# Nanobody mutations against ribosomal protein uL24

The target was large ribosomal subunit protein uL24 from the Parcubacteria group. The site lay mainly on strands and loops, where hydrophobic side chains sat among charged ones.

Target sequence: MNFKSGEQVIIIKGQSRGKKGKILQVFPKKNLVVVEGVNERTRHIRNRRGRDKGQKVSFFAPLNVANVMLFCSKCNKPRRNKIFVSTDGKKQKVCVKCNSVFGI

Starting nanobody: QVQLQESGGGLVQPGGSLRLSCAASGSSVILDRMGWYRQAPGKQRELVAAIMSGGGASYADSVKGRFTISRDNAKNTVYLQMNSLKPEDTAVYYCTAVDFDTDDGYWGQGTQVTVSS

Backbone model:
């Protein structure tokens, strides 16, 4: 999983194409992410005995990672990343074009 | 059966603070999304804040900077720290939770928050 919570992404496929948002949650084993403001769904909450009358809850539903790219705010474009290892050994994702640090 | 139990509501003066808690019982799994809605008299329920199991949080514009949502996954509990309270924050606050695997949503019974002089 190339994505982490807090990173800014843009949707590149599907009905939400072009929308930007912050990753709220990653699901590495399922290749899914939840992005704030994207893929909003509403569910009626019902008694487990199968009857309606519940209130609605809205939430941002998971998206496949194939539908998203990191968004470089300096380039103002979706960009691939490369790994930069700082002098203290910490790894950072940087934009392949401008070397600005992604995310958080 | 998952049950949500809120606590921490009450009467507070404008500018004051309250901390709401909501514990989920009857679940052996961490709920994917927990959060808070509120309903003022005569109005529809509105989302206040939500937090994912990994800690990613979102807020309604009306509460950004004043409210902080957090969770303790070991206790299956969500908290709402409400600071700088205004009379407009007066409402019944409902805890919510969503399980993405079962597509089930849950509501608590609500706790009253009243902000008045």
């Amino acid at each position: 999983m190339n994505f982490k919570s807090g990173e800014q992404v843009i949707i590149i496929k599907g009905q939400s194409r072009g929308k930007k948002g912050k990753i709220l949650q990653v699901f590495p084993k399922k290749n899914l992410v939840v992005v704030e403001g994207v893929n909003e769904r509403t569910r009626h909450i019902r008694n487990r005995r199968g009857r309606d009358k519940g209130q609605k809850v809205s939430f941002f539903a998971p998206l496949n990672v194939a539908n998203v790219m990191l968004f470089c705010s300096k380039c103002n474009k979706p960009r691939r990343n490369k790994i930069f290892v700082s002098t203290d050994g910490k790894k950072q994702k940087v934009c392949v074009k401008c070397n600005s640090v992604f995310g958080i | 059966q998952v049950q949500l139990q809120e606590s921490g509501g009450g009467l507070v003066q404008p500018g004051g603070s309250l901390r709401l808690s909501c514990a989920a019982s009857g679940s052996s799994v961490i709920l994917d999304r927990m959060g808070w809605y509120r309903q003022a008299p005569g109005k529809q329920r509105e989302l206040v804040a939500a937090i994912m199991s990994g800690g990613g949080a979102s807020y309604a514009d009306s509460v950004k900077g004043r409210f902080t949502i957090s969770r303790d996954n070991a206790k299956n509990t969500v908290y709402l720290q409400m600071n700088s309270l205004k009379p407009e924050d007066t409402a019944v606050y409902y805890c919510t939770a969503v399980d993405f695997d079962t597509d089930d949503g849950y509501w608590g019974q609500g706790t009253q928050v009243t902000v008045s002089s």

All structures and binding effects here were computed, and none was measured. Numbering is sequential along each chain, and each variant was made from and compared with the working design, the best up to that point.

At the start, the binder's CDR2 lay against target Leu24, Gln25, Val34 and Glu36. CDR3 covered target Phe27, Val57, Phe59 and Pro62 and formed salt bridges, while the framework reached target Ile45 and Gln55.

## Gly54 to Lys and Asp103 to Glu

With Gly54 to Lys and Asp103 to Glu, predicted binding got better. In CDR2, Lys54 kept the backbone hydrogen bond to target Gln25 and added packing against it, and binder Ser53 gained a backbone bond there too. In CDR3, Glu103 retained the salt bridge to target Arg43 and also reached target Arg41, plausibly through its extra length. Either mutation could have helped, and both entered the working design.

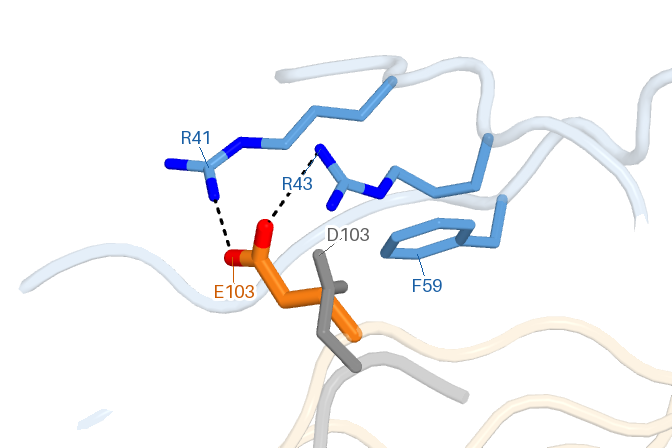
Asp103 to Glu near target Arg41, Arg43 and Phe59, with the old side chain gray, the new one orange and target residues blue. Dashes in these pictures mark polar contacts in a single prediction; the text follows the consensus of the predictions, so the two can differ.

## Gly56 to Asp and Asp101 to Glu

The mutant carrying Gly56 to Asp and Asp101 to Glu showed greatly diminished predicted binding. Gly56 in CDR2 had grazed target Leu24, and Asp101 in CDR3 had paired with target Lys30. The variant could not be placed reliably, so crowding at 56 and a disturbed salt bridge remained only possibilities.

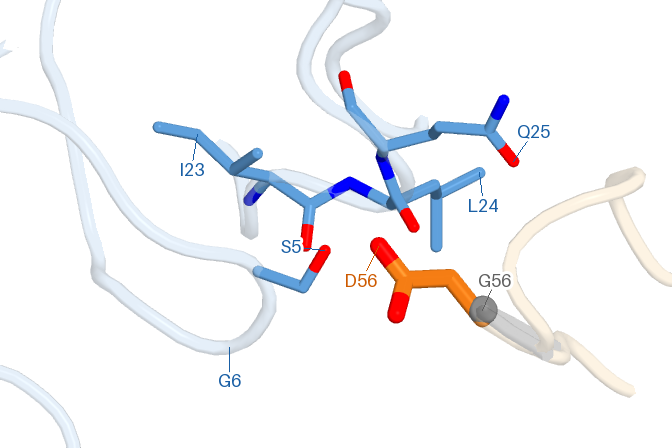
Gly56 to Asp, overlaid on the earlier design's pose, near target Ile23, Leu24 and Gln25.

## Asp32 to Asn

Bearing Asp32 to Asn, the binder was predicted to bind about as strongly as before. Both side chains only brushed target Phe27, suggesting that this CDR1 charge mattered little. Binder Tyr37 gained a hydrogen bond to target Ser58, but the mutation was not kept.

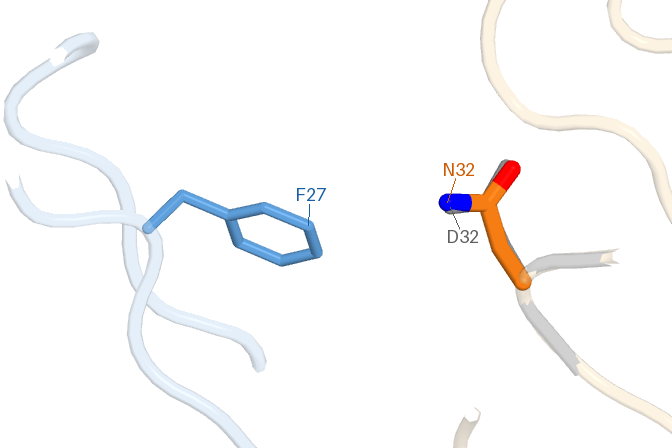
Asp32 to Asn beside target Phe27.

## Met52 to Thr and Lys54 to Ala

When Met52 became Thr and Lys54 became Ala, predicted binding got far worse, and no dependable pose emerged. Met52 had rested against target Leu24, Gln25 and Val34, and Lys54 against Gln25. Shortening both may have stripped CDR2 of needed packing.

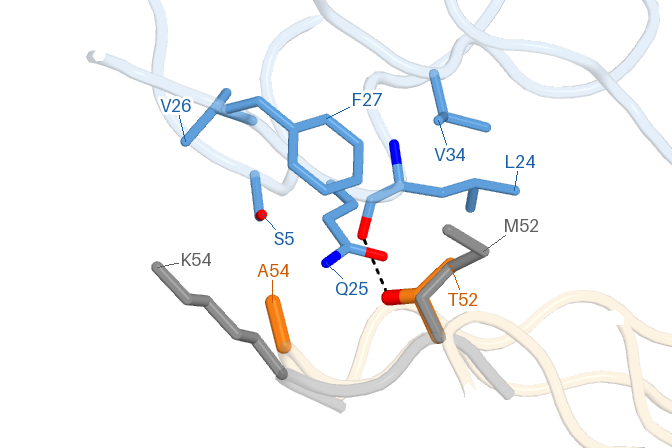
Met52 to Thr and Lys54 to Ala near target Leu24, Gln25, Phe27 and Val34.

## Tyr59 to Arg

In the Tyr59 to Arg mutant, predicted binding was roughly preserved. This CDR2 tyrosine had scarcely met target Glu36, and arginine found no lasting partner despite that nearby negative charge. Tyr59 stayed.

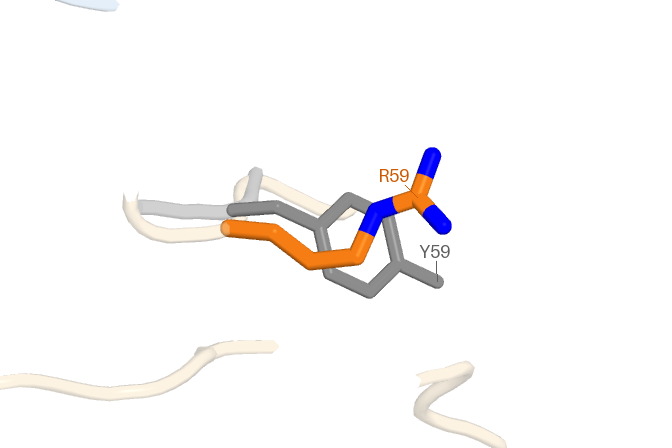
Tyr59 to Arg, with no target residue close enough to be drawn.

## Arg33 to Glu

Carrying Arg33 to Glu in CDR1, the binder had essentially unchanged predicted affinity. Glu33 still leaned on target Phe59 but lost arginine's hydrogen bond to the backbone of target Ser58. Elsewhere, binder Ser58 gained a hydrogen bond to target Glu36, and binder Arg45 lost a salt bridge to target Asp52. The positive charge appeared dispensable, though Arg33 was retained.

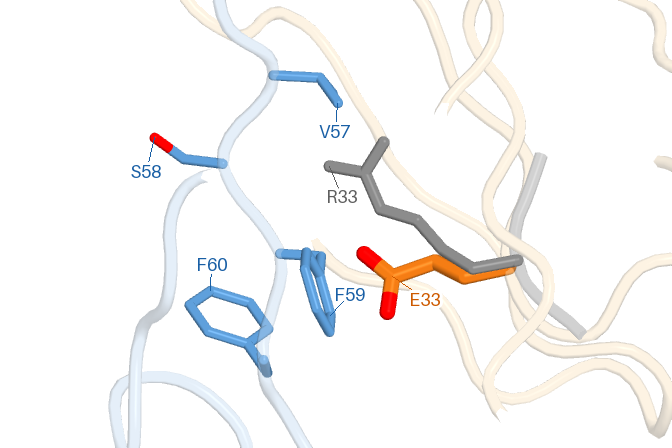
Arg33 to Glu beside target Val57, Ser58, Phe59 and Phe60.

## Arg33 to Leu and Lys54 to Ser

For Arg33 to Leu with Lys54 to Ser, predicted binding fell steeply, leaving no trustworthy pose. Leucine could not hydrogen bond to target Ser58 through its side chain, but Glu33 had lost that bond harmlessly. Leucine's branched, nonpolar shape or reduced packing against target Gln25 at position 54 might have been responsible.

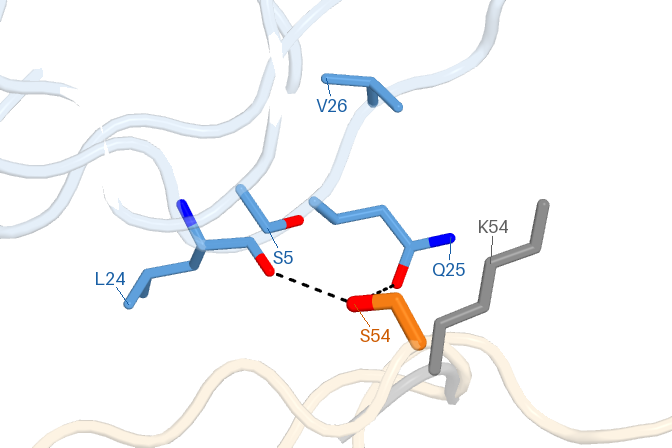
Lys54 to Ser near target Leu24, Gln25 and Val26.

## Ser58 to Tyr

The Ser58 to Tyr mutant showed enhanced predicted binding. The CDR2 serine had contacted only target Glu36, whereas tyrosine also reached target Leu24 and Phe60. Its ring probably covered hydrophobic surface that serine had left exposed. Tyr58 joined the working design.

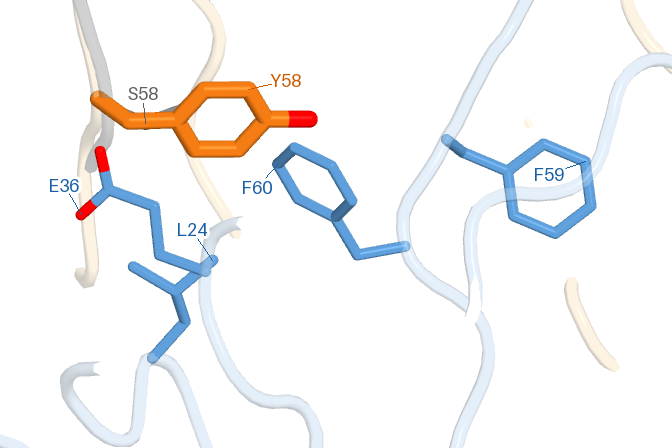
Ser58 to Tyr among target Leu24, Glu36, Phe59 and Phe60.

## Arg33 to Gln

Bearing Arg33 to Gln, the binder was expected to bind with much the same strength. Glutamine reproduced both the hydrogen bond to the backbone of target Ser58 and the contact with target Phe59, again suggesting that charge was unnecessary. Binder Trp107 picked up target Lys56, but the variant was not adopted.

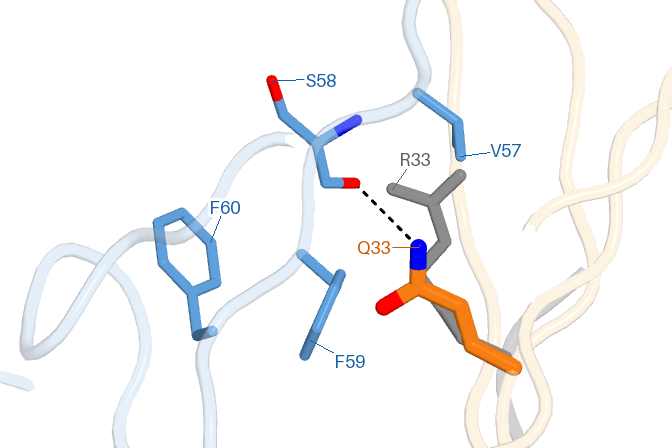
Arg33 to Gln beside target Val57, Ser58, Phe59 and Phe60.

## Met52 to Ala and Gly56 to Pro

When it came to Met52 to Ala with Gly56 to Pro, predicted binding got much worse, and the pose was uncertain. Alanine lacked methionine's reach toward target Leu24, Gln25 and Val34, while proline restricted a backbone that had skimmed Leu24. Either could have unseated CDR2.

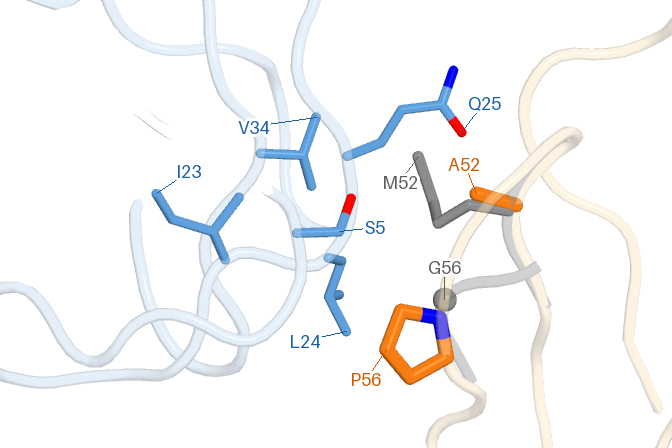
Met52 to Ala and Gly56 to Pro, overlaid on the earlier design's pose, near target Leu24, Gln25 and Val34.

## Ser53 to Thr and Phe100 to Trp

In the mutant combining Ser53 to Thr and Phe100 to Trp, predicted binding was sharply diminished. Thr53 kept serine's hydrogen bonds to target Gln25. Trp100 still met target Phe27, Phe59 and Pro62 but lost Val34, and binder Asp101 lost its salt bridge to target Lys30. The larger ring may have displaced CDR3, although threonine's part was not tested separately.

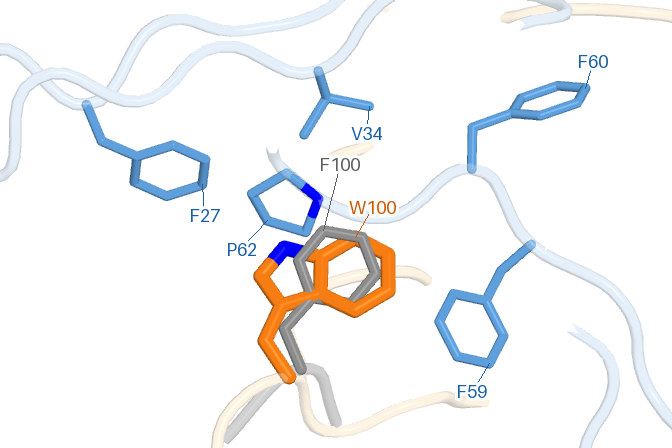
Phe100 to Trp among target Phe27, Val34, Phe59 and Pro62.

## Arg33 to Leu and Gly105 to Asn

Bearing Arg33 to Leu and Gly105 to Asn, the binder was predicted to bind far less strongly and had no convincing pose. Arg33 had engaged target Ser58 and Phe59, and Gly105 in CDR3 had lightly touched target Ile45, Arg46 and Val57. Leu33 had now featured in two steep losses, but crowding by asparagine could also explain this one.

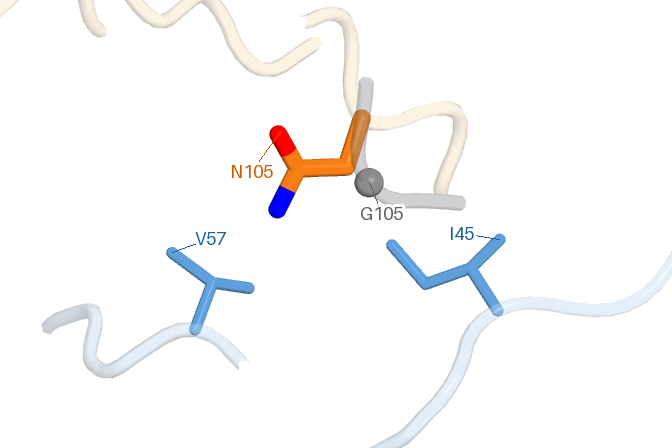
Gly105 to Asn near target Ile45 and Val57.

## Tyr106 to Gly

With Tyr106 to Gly in CDR3, predicted binding got better. Tyrosine had pressed against target Arg46, whereas glycine only grazed Ile45 and Arg46. Binder Trp107 gained packing with target Gln55, while binder Arg33 and Val98 lost theirs with target Phe59 and Val57, respectively. These contacts did not explain the gain, though a more flexible loop may have settled more easily. Gly106 was carried forward.

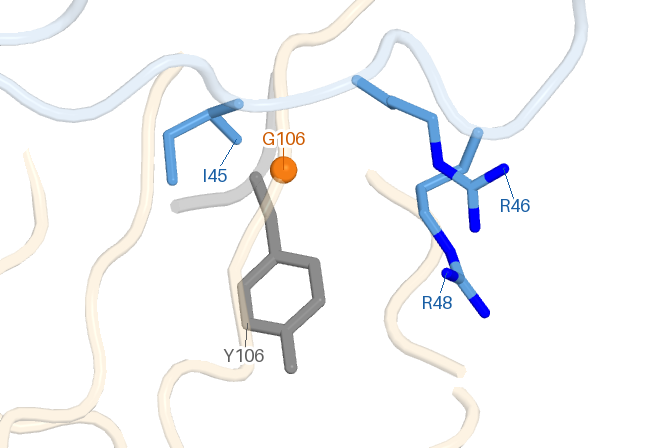
Tyr106 to Gly near target Ile45, Arg46 and Arg48.

## Met52 to Leu and Gly105 to Pro

The mutant with Met52 to Leu and Gly105 to Pro had heavily diminished predicted binding and no reliable placement. Branched leucine may have fitted target Gln25 and Val34 less well than methionine, or proline may have distorted CDR3 beside target Ile45.

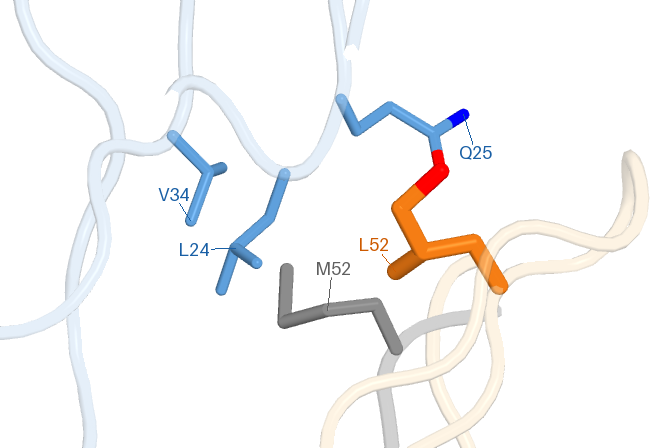
Met52 to Leu near target Leu24, Gln25 and Val34.

## Tyr58 to Trp and Gly105 to Ser

Carrying Tyr58 to Trp and Gly105 to Ser, the binder was predicted to bind less strongly. Trp58 kept target Glu36 and Phe60 but lost Leu24, while Ser105 made firmer contact with target Ile45. Binder Val98 regained target Val57, binder Asp99 gained a backbone hydrogen bond to target Arg43, and binder Gln3 lost target Arg48. The losses may have outweighed the gains, but neither mutation was isolated.

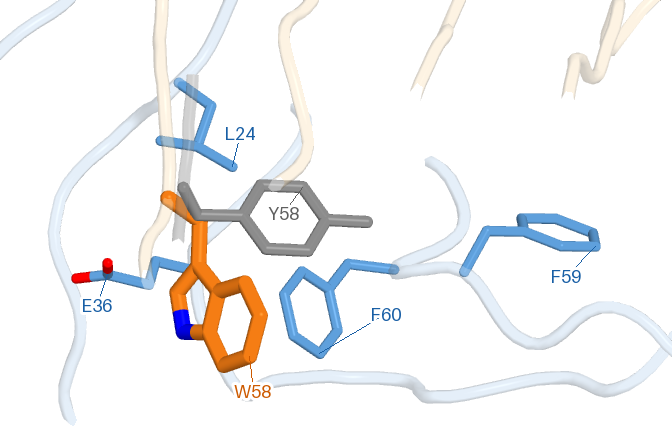
Tyr58 to Trp among target Leu24, Glu36, Phe59 and Phe60.

## Tyr58 to Ile

For Tyr58 to Ile, predicted binding got worse. Isoleucine touched the same target residues, Leu24, Glu36 and Phe60, so tyrosine's flat, polar-tipped ring perhaps fitted them better. Binder Arg33 regained target Phe59, and binder Gln3 again lost target Arg48. Tyr58 stayed.

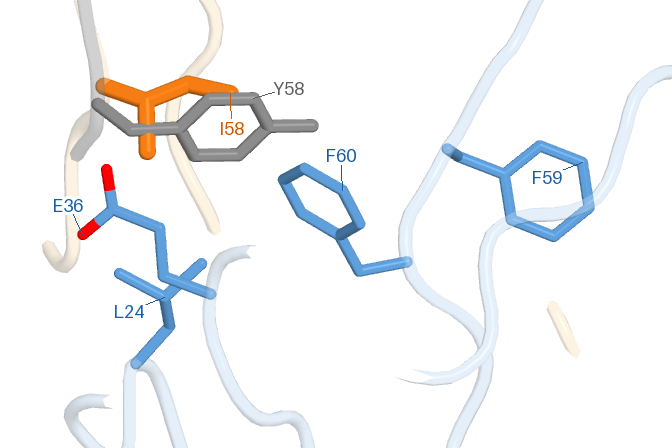
Tyr58 to Ile among target Leu24, Glu36, Phe59 and Phe60.

## The final design and what the target favors

The best design combined Gly54 to Lys, Ser58 to Tyr, Asp103 to Glu and Tyr106 to Gly. It had a confidently modelled interface and was predicted to bind far better than the start.

Final nanobody: QVQLQESGGGLVQPGGSLRLSCAASGSSVILDRMGWYRQAPGKQRELVAAIMSKGGAYYADSVKGRFTISRDNAKNTVYLQMNSLKPEDTAVYYCTAVDFDTEDGGWGQGTQVTVSS

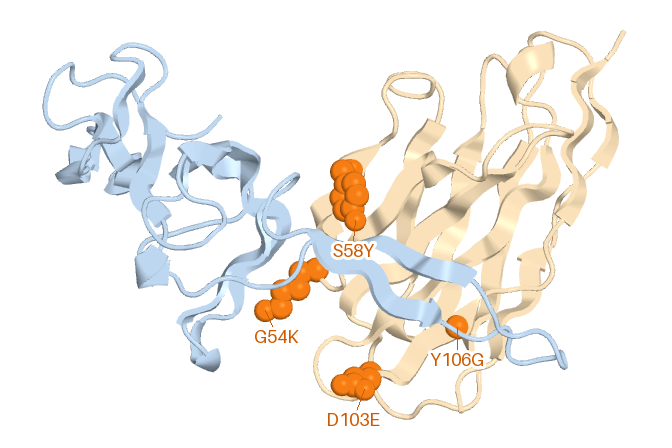
The final complex, with the target pale blue, the binder pale orange and side chains that differ from the start as orange spheres.

In CDR2, the predictions favored flexible, hydrophobic Met52 against target Gln25 and Val34, with Ser53 and Lys54 hydrogen bonding to Gln25. Tyr58 across target Leu24, Glu36 and Phe60 was the best-supported side chain, outperforming both serine and isoleucine in single mutations.

In CDR3, they favored Phe100 against target Phe27, Val34, Phe59 and Pro62, acidic Asp101 opposite target Lys30, and glycine at 105 and 106. Glu103 was retained, although its salt bridges did not feature in the final interface. The framework also contributed: Trp107 covered target Ile45, Gln55 and Val57, Tyr37 bonded to the backbone of target Ser58, and the binder's N-terminus met target Arg48.

Binder positions 32 and 59 each tolerated a polar replacement, and 33 accepted Glu or Gln. The predictions argued against replacing Met52, Gly56 or Gly105, shortening Lys54, and using leucine at 33 or tryptophan at 58 or 100. All those cautions came from paired mutations, so each individual effect remained uncertain.